Client: How does a binder grip a surface where acidic side chains, which are costly to bury, lie among aromatic and aliphatic ones? That is the problem on this DUF3630 family protein from Leptospira.

Target: MLNKYMEVIISSKSDLVTFNLVAKLLLQNFEIEFISKTNGLDQSYYDFIFQKNKYTLHREHFIGISLLYEIENEDIVQLVKKIKNNILE

Starting nanobody: QVQLVEYGGGSVQAGGYLRLSCVASGSLSIFISAGWYRQAPGKERELVASINSSGRTGYADSVKGRFTISRDNAKNTVYLQMNSLKPEDTAVYYCAAYRPGGANTEYWGQGTQVTVSS

This is the structural model for those sequences.
């Protein structure tokens, strides 16, 4: 199966409190803004650009929280490290 | 504009099976996730199964072990295989998908009726 998107798993937790904490960490520690926000009961999708690459912060009730992106890059490492150092697993 | 259309609904006796198809009029690869929802009479719509762009799947507890979501990007189709059907599975089933970064981010099909009789 060919996938357009790469995924890095952030948390197995899928609650909005955890998701909002992750979103806040991104805003506070990186020069980003969310260019699209979609929130539902079961899923949330926050799109942003960092260092010219597009990312989606995704929450899905049964899967958890992840970052999805199209282009392999080294910038993902610093995003993930900052998030994971500051959330409970 | 991409459209989602559900196929495969119908009536079946308890213990039976059905396979739903959600056919996109364009490429499925633009979506970071797709899923199946259902709505029974008098109840709220609920997520049943989801599959993301990396192939990870999630299921509601009520369907785990009985339902399987999958997708075939070559056919632009998302499937829901429903085995060991119960009367409680009776509902209208909707396909939905999410595309980041566009004017329209959420896409929904029209729904297909599944009826499971005792």
């Amino acid at each position: 199966m060919l996938n357009k998107y790469m995924e890095v798993i952030i948390s197995s937790k899928s609650d909005l409190v955890t998701f909002n904490l992750v979103a806040k960490l991104l805003l506070q520690n990186f020069e980003i803004e969310f260019i699209s926000k979609t929130n539902g009961l079961d899923q949330s999708y926050y799109d942003f650009i960092f260092q010219k690459n597009k990312y989606t912060l995704h929450r899905e009730h049964f899967i958890g929280i992840s970052l999805l992106y199209e282009i392999e890059n080294e910038d993902i490492v610093q995003l993930v490290k900052k998030i994971k150092n500051n959330i409970l697993e | 504009q991409v459209q989602l259309v559900e196929y495969g609904g119908g009536s079946v006796q308890a213990g039976g099976y059905l396979r739903l198809s959600c056919v996109a009029s364009g490429s499925l690869s633009i979506f970071i996730s797709a899923g199946w929802y259902r709505q029974a009479p008098g109840k709220e719509r609920e997520l049943v199964a989801s599959i993301n762009s990396s192939g990870r799947t999630g299921y509601a507890d009520s369907v785990k072990g009985r339902f399987t979501i999958s997708r075939d990007n070559a056919k632009n189709t998302v499937y829901l295989q429903m085995n060991s059907l119960k009367p409680e599975d009776t509902a209208v089933y909707y396909c939905a998908a999410y595309r980041p970064g566009g004017a329209n981010t959420e896409y929904w099909g029209q729904g297909t009726q599944v009826t499971v009789s005792s």

Consultant: It has to cover the greasy parts while leaving the charges water or a polar partner. Every structure and binding outcome here is predicted, with nothing measured. Numbering is sequential along each chain. Replacements are in the nanobody, and their contact partners are the target's. Each design is compared with the parent, the best so far.

Client: Take I30V, S33D and S54D. Ile30's backbone hydrogen-bonds to target Tyr5, Ser33 to Gln43 and Tyr45, and Ser54 to Glu7.

Consultant: Predicted binding is reduced, and no reliable pose emerges. Asp54 would face the like charge of Glu7, a plausible cause, though the replacements cannot be separated.

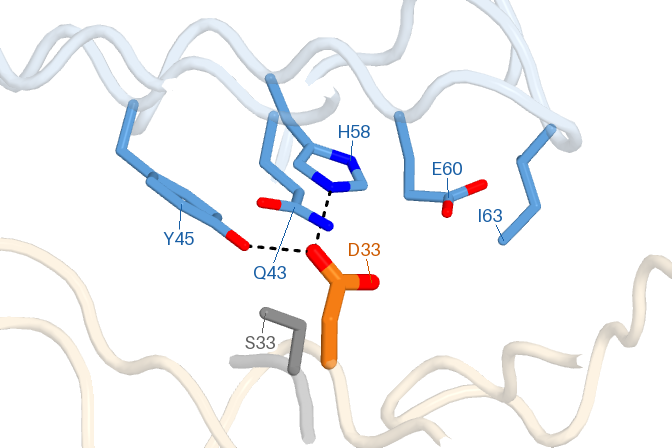
S33D near target Gln43, Tyr45 and Glu60, with the old side chain gray, the new one orange and target residues blue. Dashes in these pictures mark polar contacts in a single prediction; the text goes by what most predictions agree on, which may be fewer bonds.

Client: What about I32T, S53D and S54D? Ile32 rests against Tyr5, Tyr45, Thr56 and Leu68, Ser53 meets Asn3 and Tyr5, and Ser54 bonds to Glu7.

Consultant: This is predicted to destabilize the complex severely, leaving its geometry uncertain. Threonine probably suits that hydrophobic patch poorly, and acid again approaches acid.

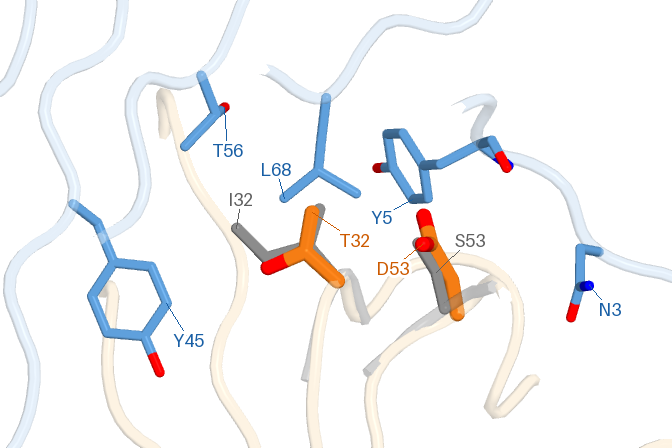
I32T and S53D laid onto the parent's pose, near target Asn3, Tyr5, Tyr45 and Leu68.

Client: And I32V, S53P, Y98S and P100E? Ile32, Ser53 and Pro100 all touch Tyr5, while Tyr98 lies against Thr38 and Tyr45.

Consultant: The design comes out behind in the prediction, with no dependable placement. Losing Tyr98's ring and adding a carboxylate could both contribute.

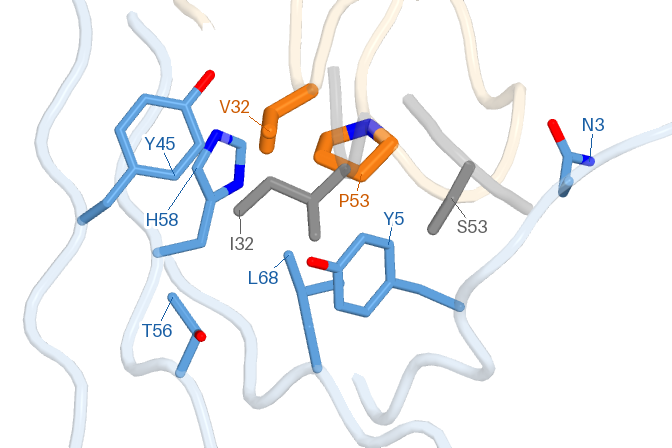
S53P and I32V near target Asn3, Tyr5, Tyr45 and Leu68.

Client: Suppose S53M comes alone. That CDR2 serine bonds to Asn3 through its backbone and leans on Tyr5.

Consultant: It is expected to hurt. The pose is unresolved, but the loss belongs to this replacement, perhaps because methionine needs more room than the site offers.

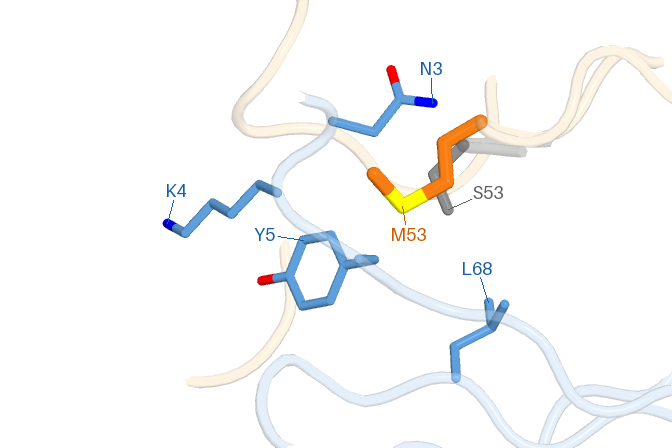
S53M near target Asn3, Lys4 and Tyr5.

Client: How about I32V, P100I and T105Y? Ile32 covers the patch around Tyr5, Pro100 touches that ring, and Thr105 hydrogen-bonds to Thr38.

Consultant: Predicted binding is essentially unchanged, so the parent stays. Val32 lets go of Thr56, while Ile100 reaches Tyr5, Tyr45 and Thr56. Tyr105 trades the hydrogen bond for packing on Thr38. Gains and losses seem to cancel.

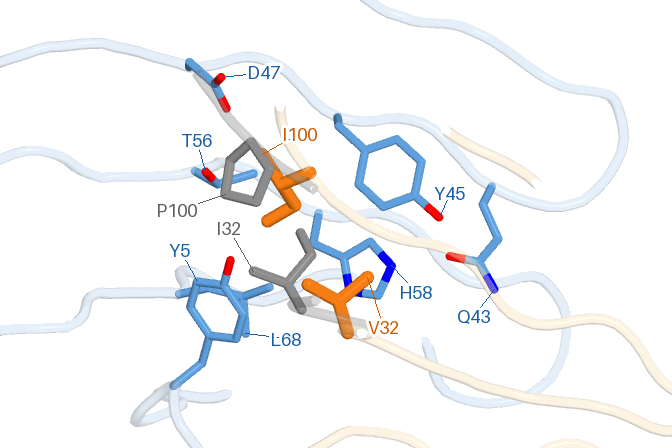
I32V and P100I near target Tyr5, Tyr45, Thr56 and Leu68.

Client: Consider S54G, Y59I and Y98L. Ser54 bonds to Glu7, Tyr59 grazes Phe62, and Tyr98 covers Thr38 and Tyr45.

Consultant: These are expected to reduce affinity, and the nanobody finds no clear position. Glycine lacks a hydroxyl for Glu7 and leucine lacks tyrosine's flat face, so either might matter.

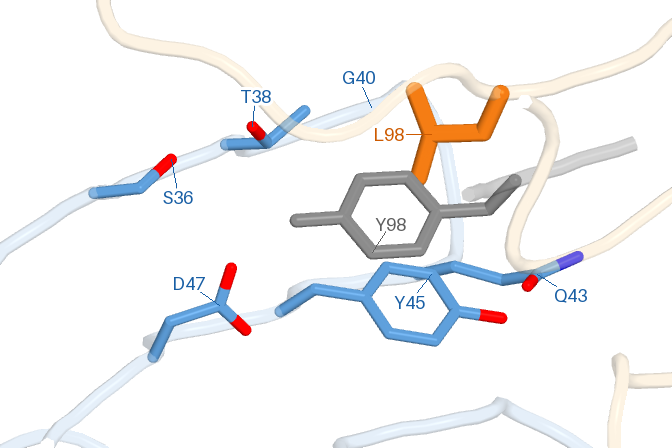
Y98L near target Thr38, Gln43 and Tyr45.

Client: What of S33M, R56I and Y59W? Ser33 bonds to Gln43 and Tyr45, Arg56 forms a salt bridge with Glu7 and touches Ile9, and Tyr59 skims Phe62.

Consultant: The combination is expected to hurt, and its pose is unreliable. Greasy side chains replace polar partners, possibly leaving Glu7 covered without a countercharge.

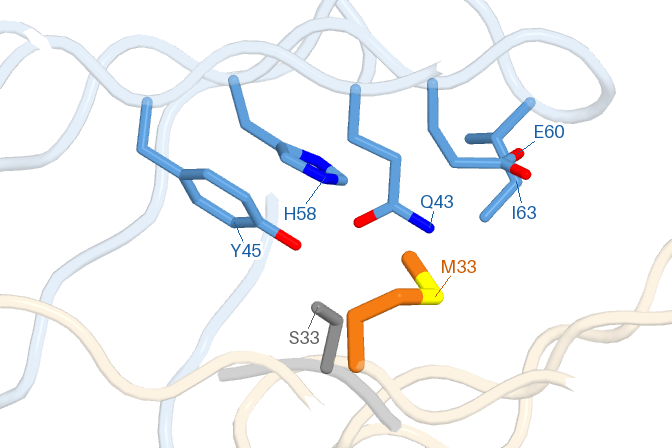
S33M near target Gln43, Tyr45 and Glu60.

Client: Then N52L, in CDR2, where the asparagine hydrogen-bonds to Glu7?

Consultant: Predicted binding is improved, making this the new parent. Leu52 gives up the bond and settles against His58 and Ile63. Hydrophobic burial apparently repays the loss, perhaps because the binder's Ser54 and Arg56 still attend to Glu7.

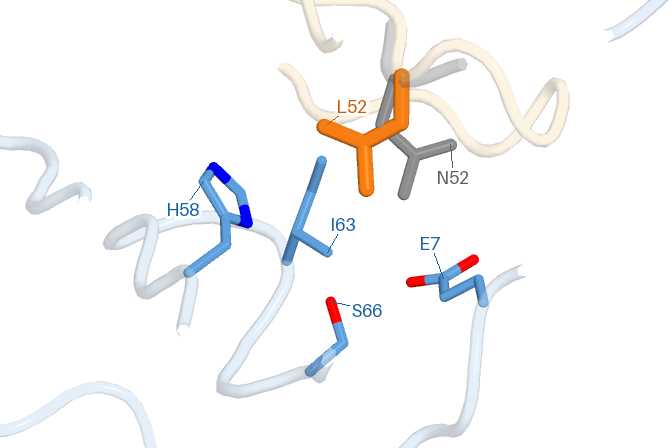
N52L near target Glu7, His58 and Ile63.

Client: Now L52P, S53G, Y59Q and G101S. Leu52 sits on His58 and Ile63, Ser53 on Tyr5, Tyr59 brushes Phe62, and Gly101's backbone bonds to Asp47.

Consultant: The design falls far behind in the prediction, without a trustworthy pose. Proline beside glycine may reshape CDR2 as well as removing leucine's packing.

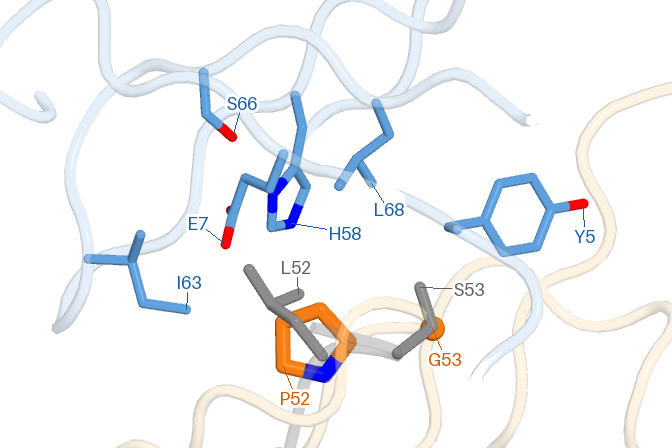
L52P and S53G near target Tyr5, His58 and Ile63.

Client: And L52V, S53T, R56Y and G101Q? Leu52 meets His58 and Ile63, Ser53 meets Tyr5, Arg56 pairs with Glu7, and Gly101 with Asp47.

Consultant: Predicted binding is sharply reduced. With no settled structure I can only infer that valine's shorter reach and the missing salt bridge are costly.

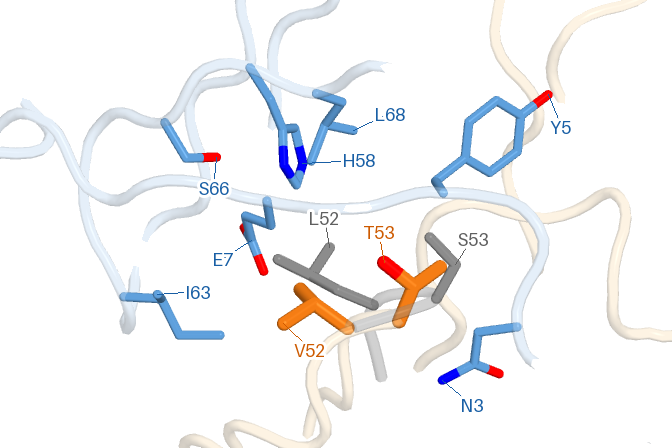
S53T and L52V near target Tyr5, His58 and Ile63.

Client: What happens with G58Y, Y59N and P100D? Gly58 lies lightly against Glu60, Phe62 and Ile63, Tyr59 grazes Phe62, and Pro100 touches Tyr5.

Consultant: They are predicted to destabilize the complex greatly, and the docking is uncertain. A ring may not fit where glycine sat, and Asp100 could repel target Asp47.

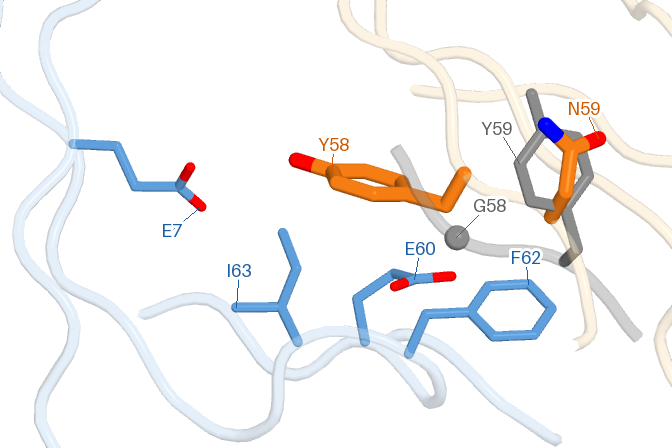
G58Y and Y59N near target Glu60, Phe62 and Ile63.

Client: Take I30S, I32V and P100L. Ile30 skims Lys4 and Tyr5, Ile32 contacts Tyr5, Tyr45, Thr56 and Leu68, and Pro100 contacts Tyr5.

Consultant: This is expected to reduce affinity. Ser30's backbone bonds to Tyr5 and Leu100 reaches Tyr5 and Thr56, but Val32 keeps only Tyr5 and Leu68. The binder's Gly101 also loses its bond to Asp47, suggesting that CDR3 sits less well.

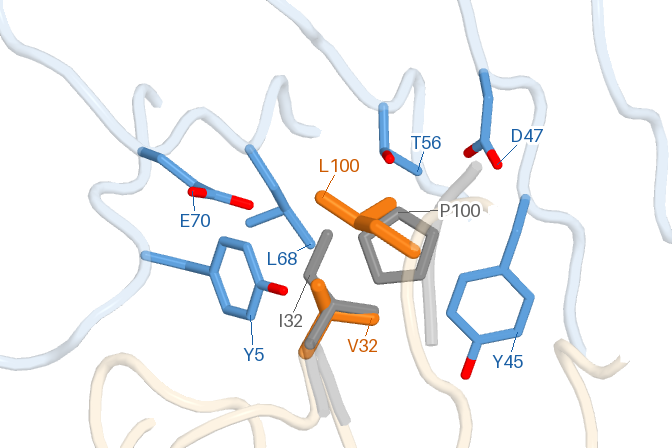
I32V and P100L near target Tyr5, Asp47, Thr56 and Leu68.

Client: How do F31L, S53P, Y98R and G101I fare? Phe31 grazes Tyr5 and Ser53 packs there. Tyr98 covers Thr38 and Tyr45, and both it and Gly101 bond to Asp47.

Consultant: They come out behind in the prediction. Leu31 and Pro53 keep similar contacts, but Arg98 holds only Tyr45, and Ile101 presses on Asp47 and Lys54. Covering Asp47 while removing those hydrogen bonds is probably costly. The binder's Leu52 also slips off His58.

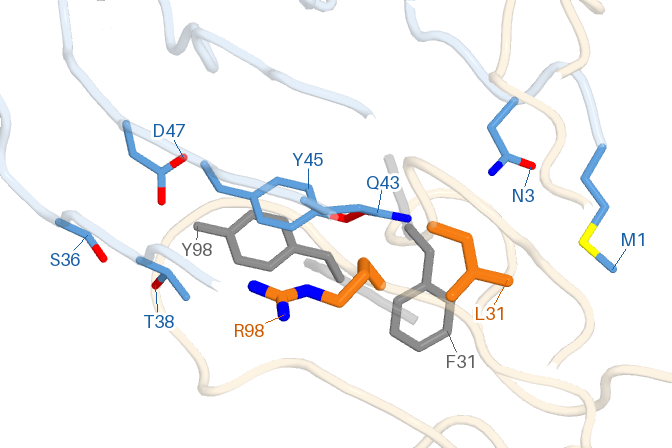
Y98R and F31L near target Thr38, Tyr45 and Asp47.

Client: What about L52W, R56N and Y98S? Leu52 touches His58 and Ile63, Arg56 touches Glu7 and Ile9, and Tyr98 touches Thr38, Tyr45 and Asp47.

Consultant: Expect them to hurt badly, with no credible pose predicted. Tryptophan may crowd its site, while the salt bridge and aromatic packing disappear together.

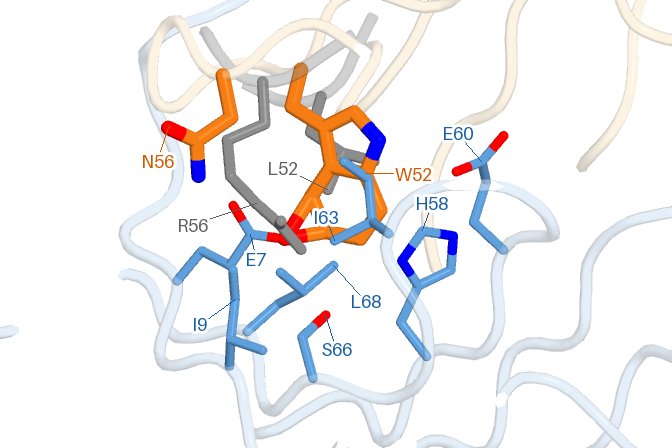
L52W and R56N near target Glu7, Ile9, His58 and Ile63.

Client: Consider I30S, I32V and Y59F. Ile30 brushes Lys4 and Tyr5, Ile32 fills the Tyr5 patch, and Tyr59 just reaches Phe62.

Consultant: This set is expected to help and becomes the parent. Val32 retains Tyr5, Tyr45 and Leu68, and Ser30 and Phe59 make only glancing contacts. Target Met1 now meets the binder's Ala24 and bonds to Phe31's backbone, which may contribute. The same CDR1 pair lost alongside P100L, so context matters, though Phe59's contacts do not explain the difference.

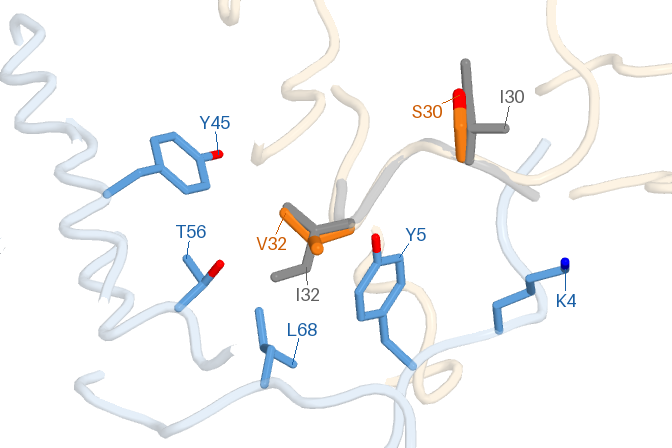
I32V and I30S near target Lys4, Tyr5, Tyr45 and Leu68.

Client: And F31H, S53T, S54R and E106Q? Phe31 holds Met1, Ser53 bonds to the backbone from Asn3 to Tyr5, Ser54 bonds to Glu7, and Glu106 rests on Thr38.

Consultant: Predicted binding is much reduced, and the arrangement is undetermined. Although arginine complements Glu7's charge, larger residues at 53 and 54 may crowd a close-fitting turn.

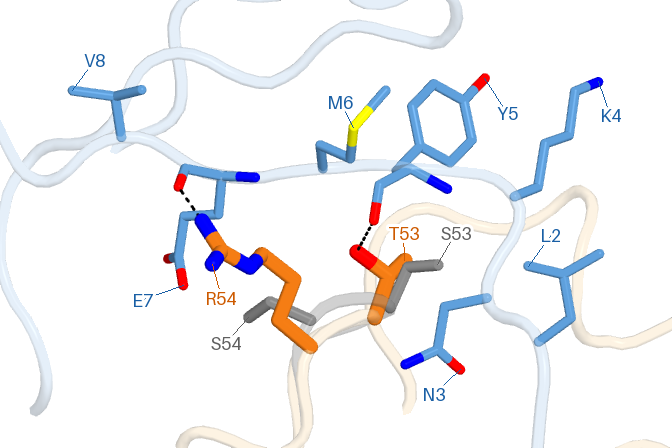
S53T and S54R near target Asn3, Lys4, Tyr5 and Glu7.

Client: What of P100Y, G101K and N104W in CDR3? Pro100 touches Tyr5, Gly101 skims Asp47 and Lys54, and Asn104 has no stable contact.

Consultant: They are expected to enhance affinity, and all carry forward. The pose shifts, releasing Met1. Trp104 spreads over Tyr5, Thr38, Tyr45 and Thr56 and hydrogen-bonds to Asp47, while Tyr100 only grazes the target and Lys101 makes no lasting contact. Tryptophan is the likeliest contributor, since its broad ring and NH suit a greasy patch beside an acid, but it is never tested alone.

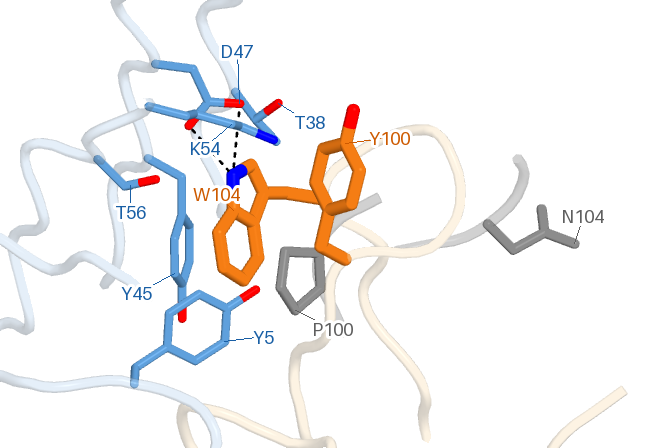
N104W and P100Y near target Tyr5, Thr38, Tyr45, Asp47 and Thr56, with the old binder laid onto the new pose.

Client: Then A34V, S50N, Y100N and E106I? Ala34 has no steady partner, Ser50 bonds to Glu60, Tyr100 brushes Tyr5, Asp47 and Lys54, and Glu106 brushes Gly40 and Leu41.

Consultant: These are predicted to stabilize the complex and are kept. Asn50 preserves the Glu60 bond, adds one to His61's backbone and packs against Ile63, plausibly because its amide reaches farther than a hydroxyl. Asn100 stays peripheral, and Val34 and Ile106 have no steady target contact, so their roles are unclear.

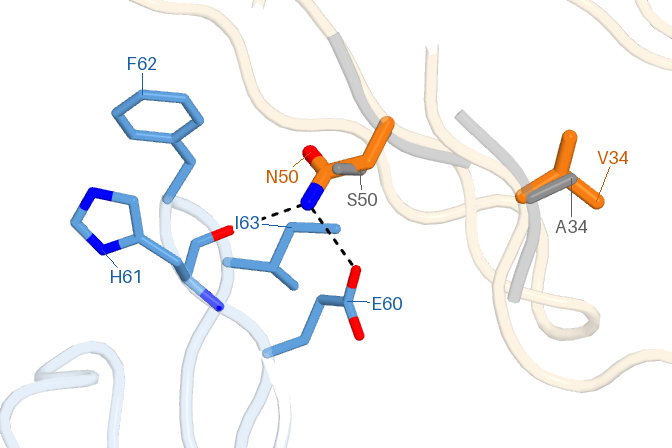
S50N and A34V near target Glu60, His61, Phe62 and Ile63.

Client: Which design is best overall?

Consultant: That last one, which comes out far ahead of the start in the prediction, with a confidently modelled interface.

Final nanobody: QVQLVEYGGGSVQAGGYLRLSCVASGSLSSFVSVGWYRQAPGKERELVANILSSGRTGFADSVKGRFTISRDNAKNTVYLQMNSLKPEDTAVYYCAAYRNKGAWTIYWGQGTQVTVSS

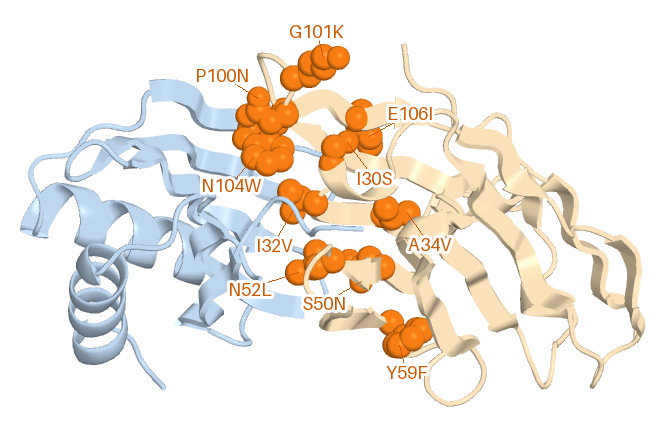
The whole final complex, with the target pale blue, the binder pale orange and side chains that differ from the start as orange spheres.

Client: So what does this target want?

Consultant: The predictions favor hydrophobic cover with polar partners for the nearby acids. On the binder, Val32, Tyr98 and Trp104 share the patch around target Tyr5 and Tyr45, with Trp104 also bonding to Asp47. A medium aliphatic side chain, Leu52, suits His58 and Ile63, and is the only gain isolated by a single replacement. Ser54 and Arg56 satisfy Glu7, while Ser33 and Asn50 hydrogen-bond to Glu60. From the framework, Tyr37 bonds to Asp42 and Gln43, Leu47 and Ala60 cover Phe62, and Trp108 meets Leu41.

The predictions also favor keeping serine at binder position 53. They argue against acids at 54 or 100 and against giving up Leu52, Arg56 or Tyr98, although those warnings rest on designs with several replacements at once.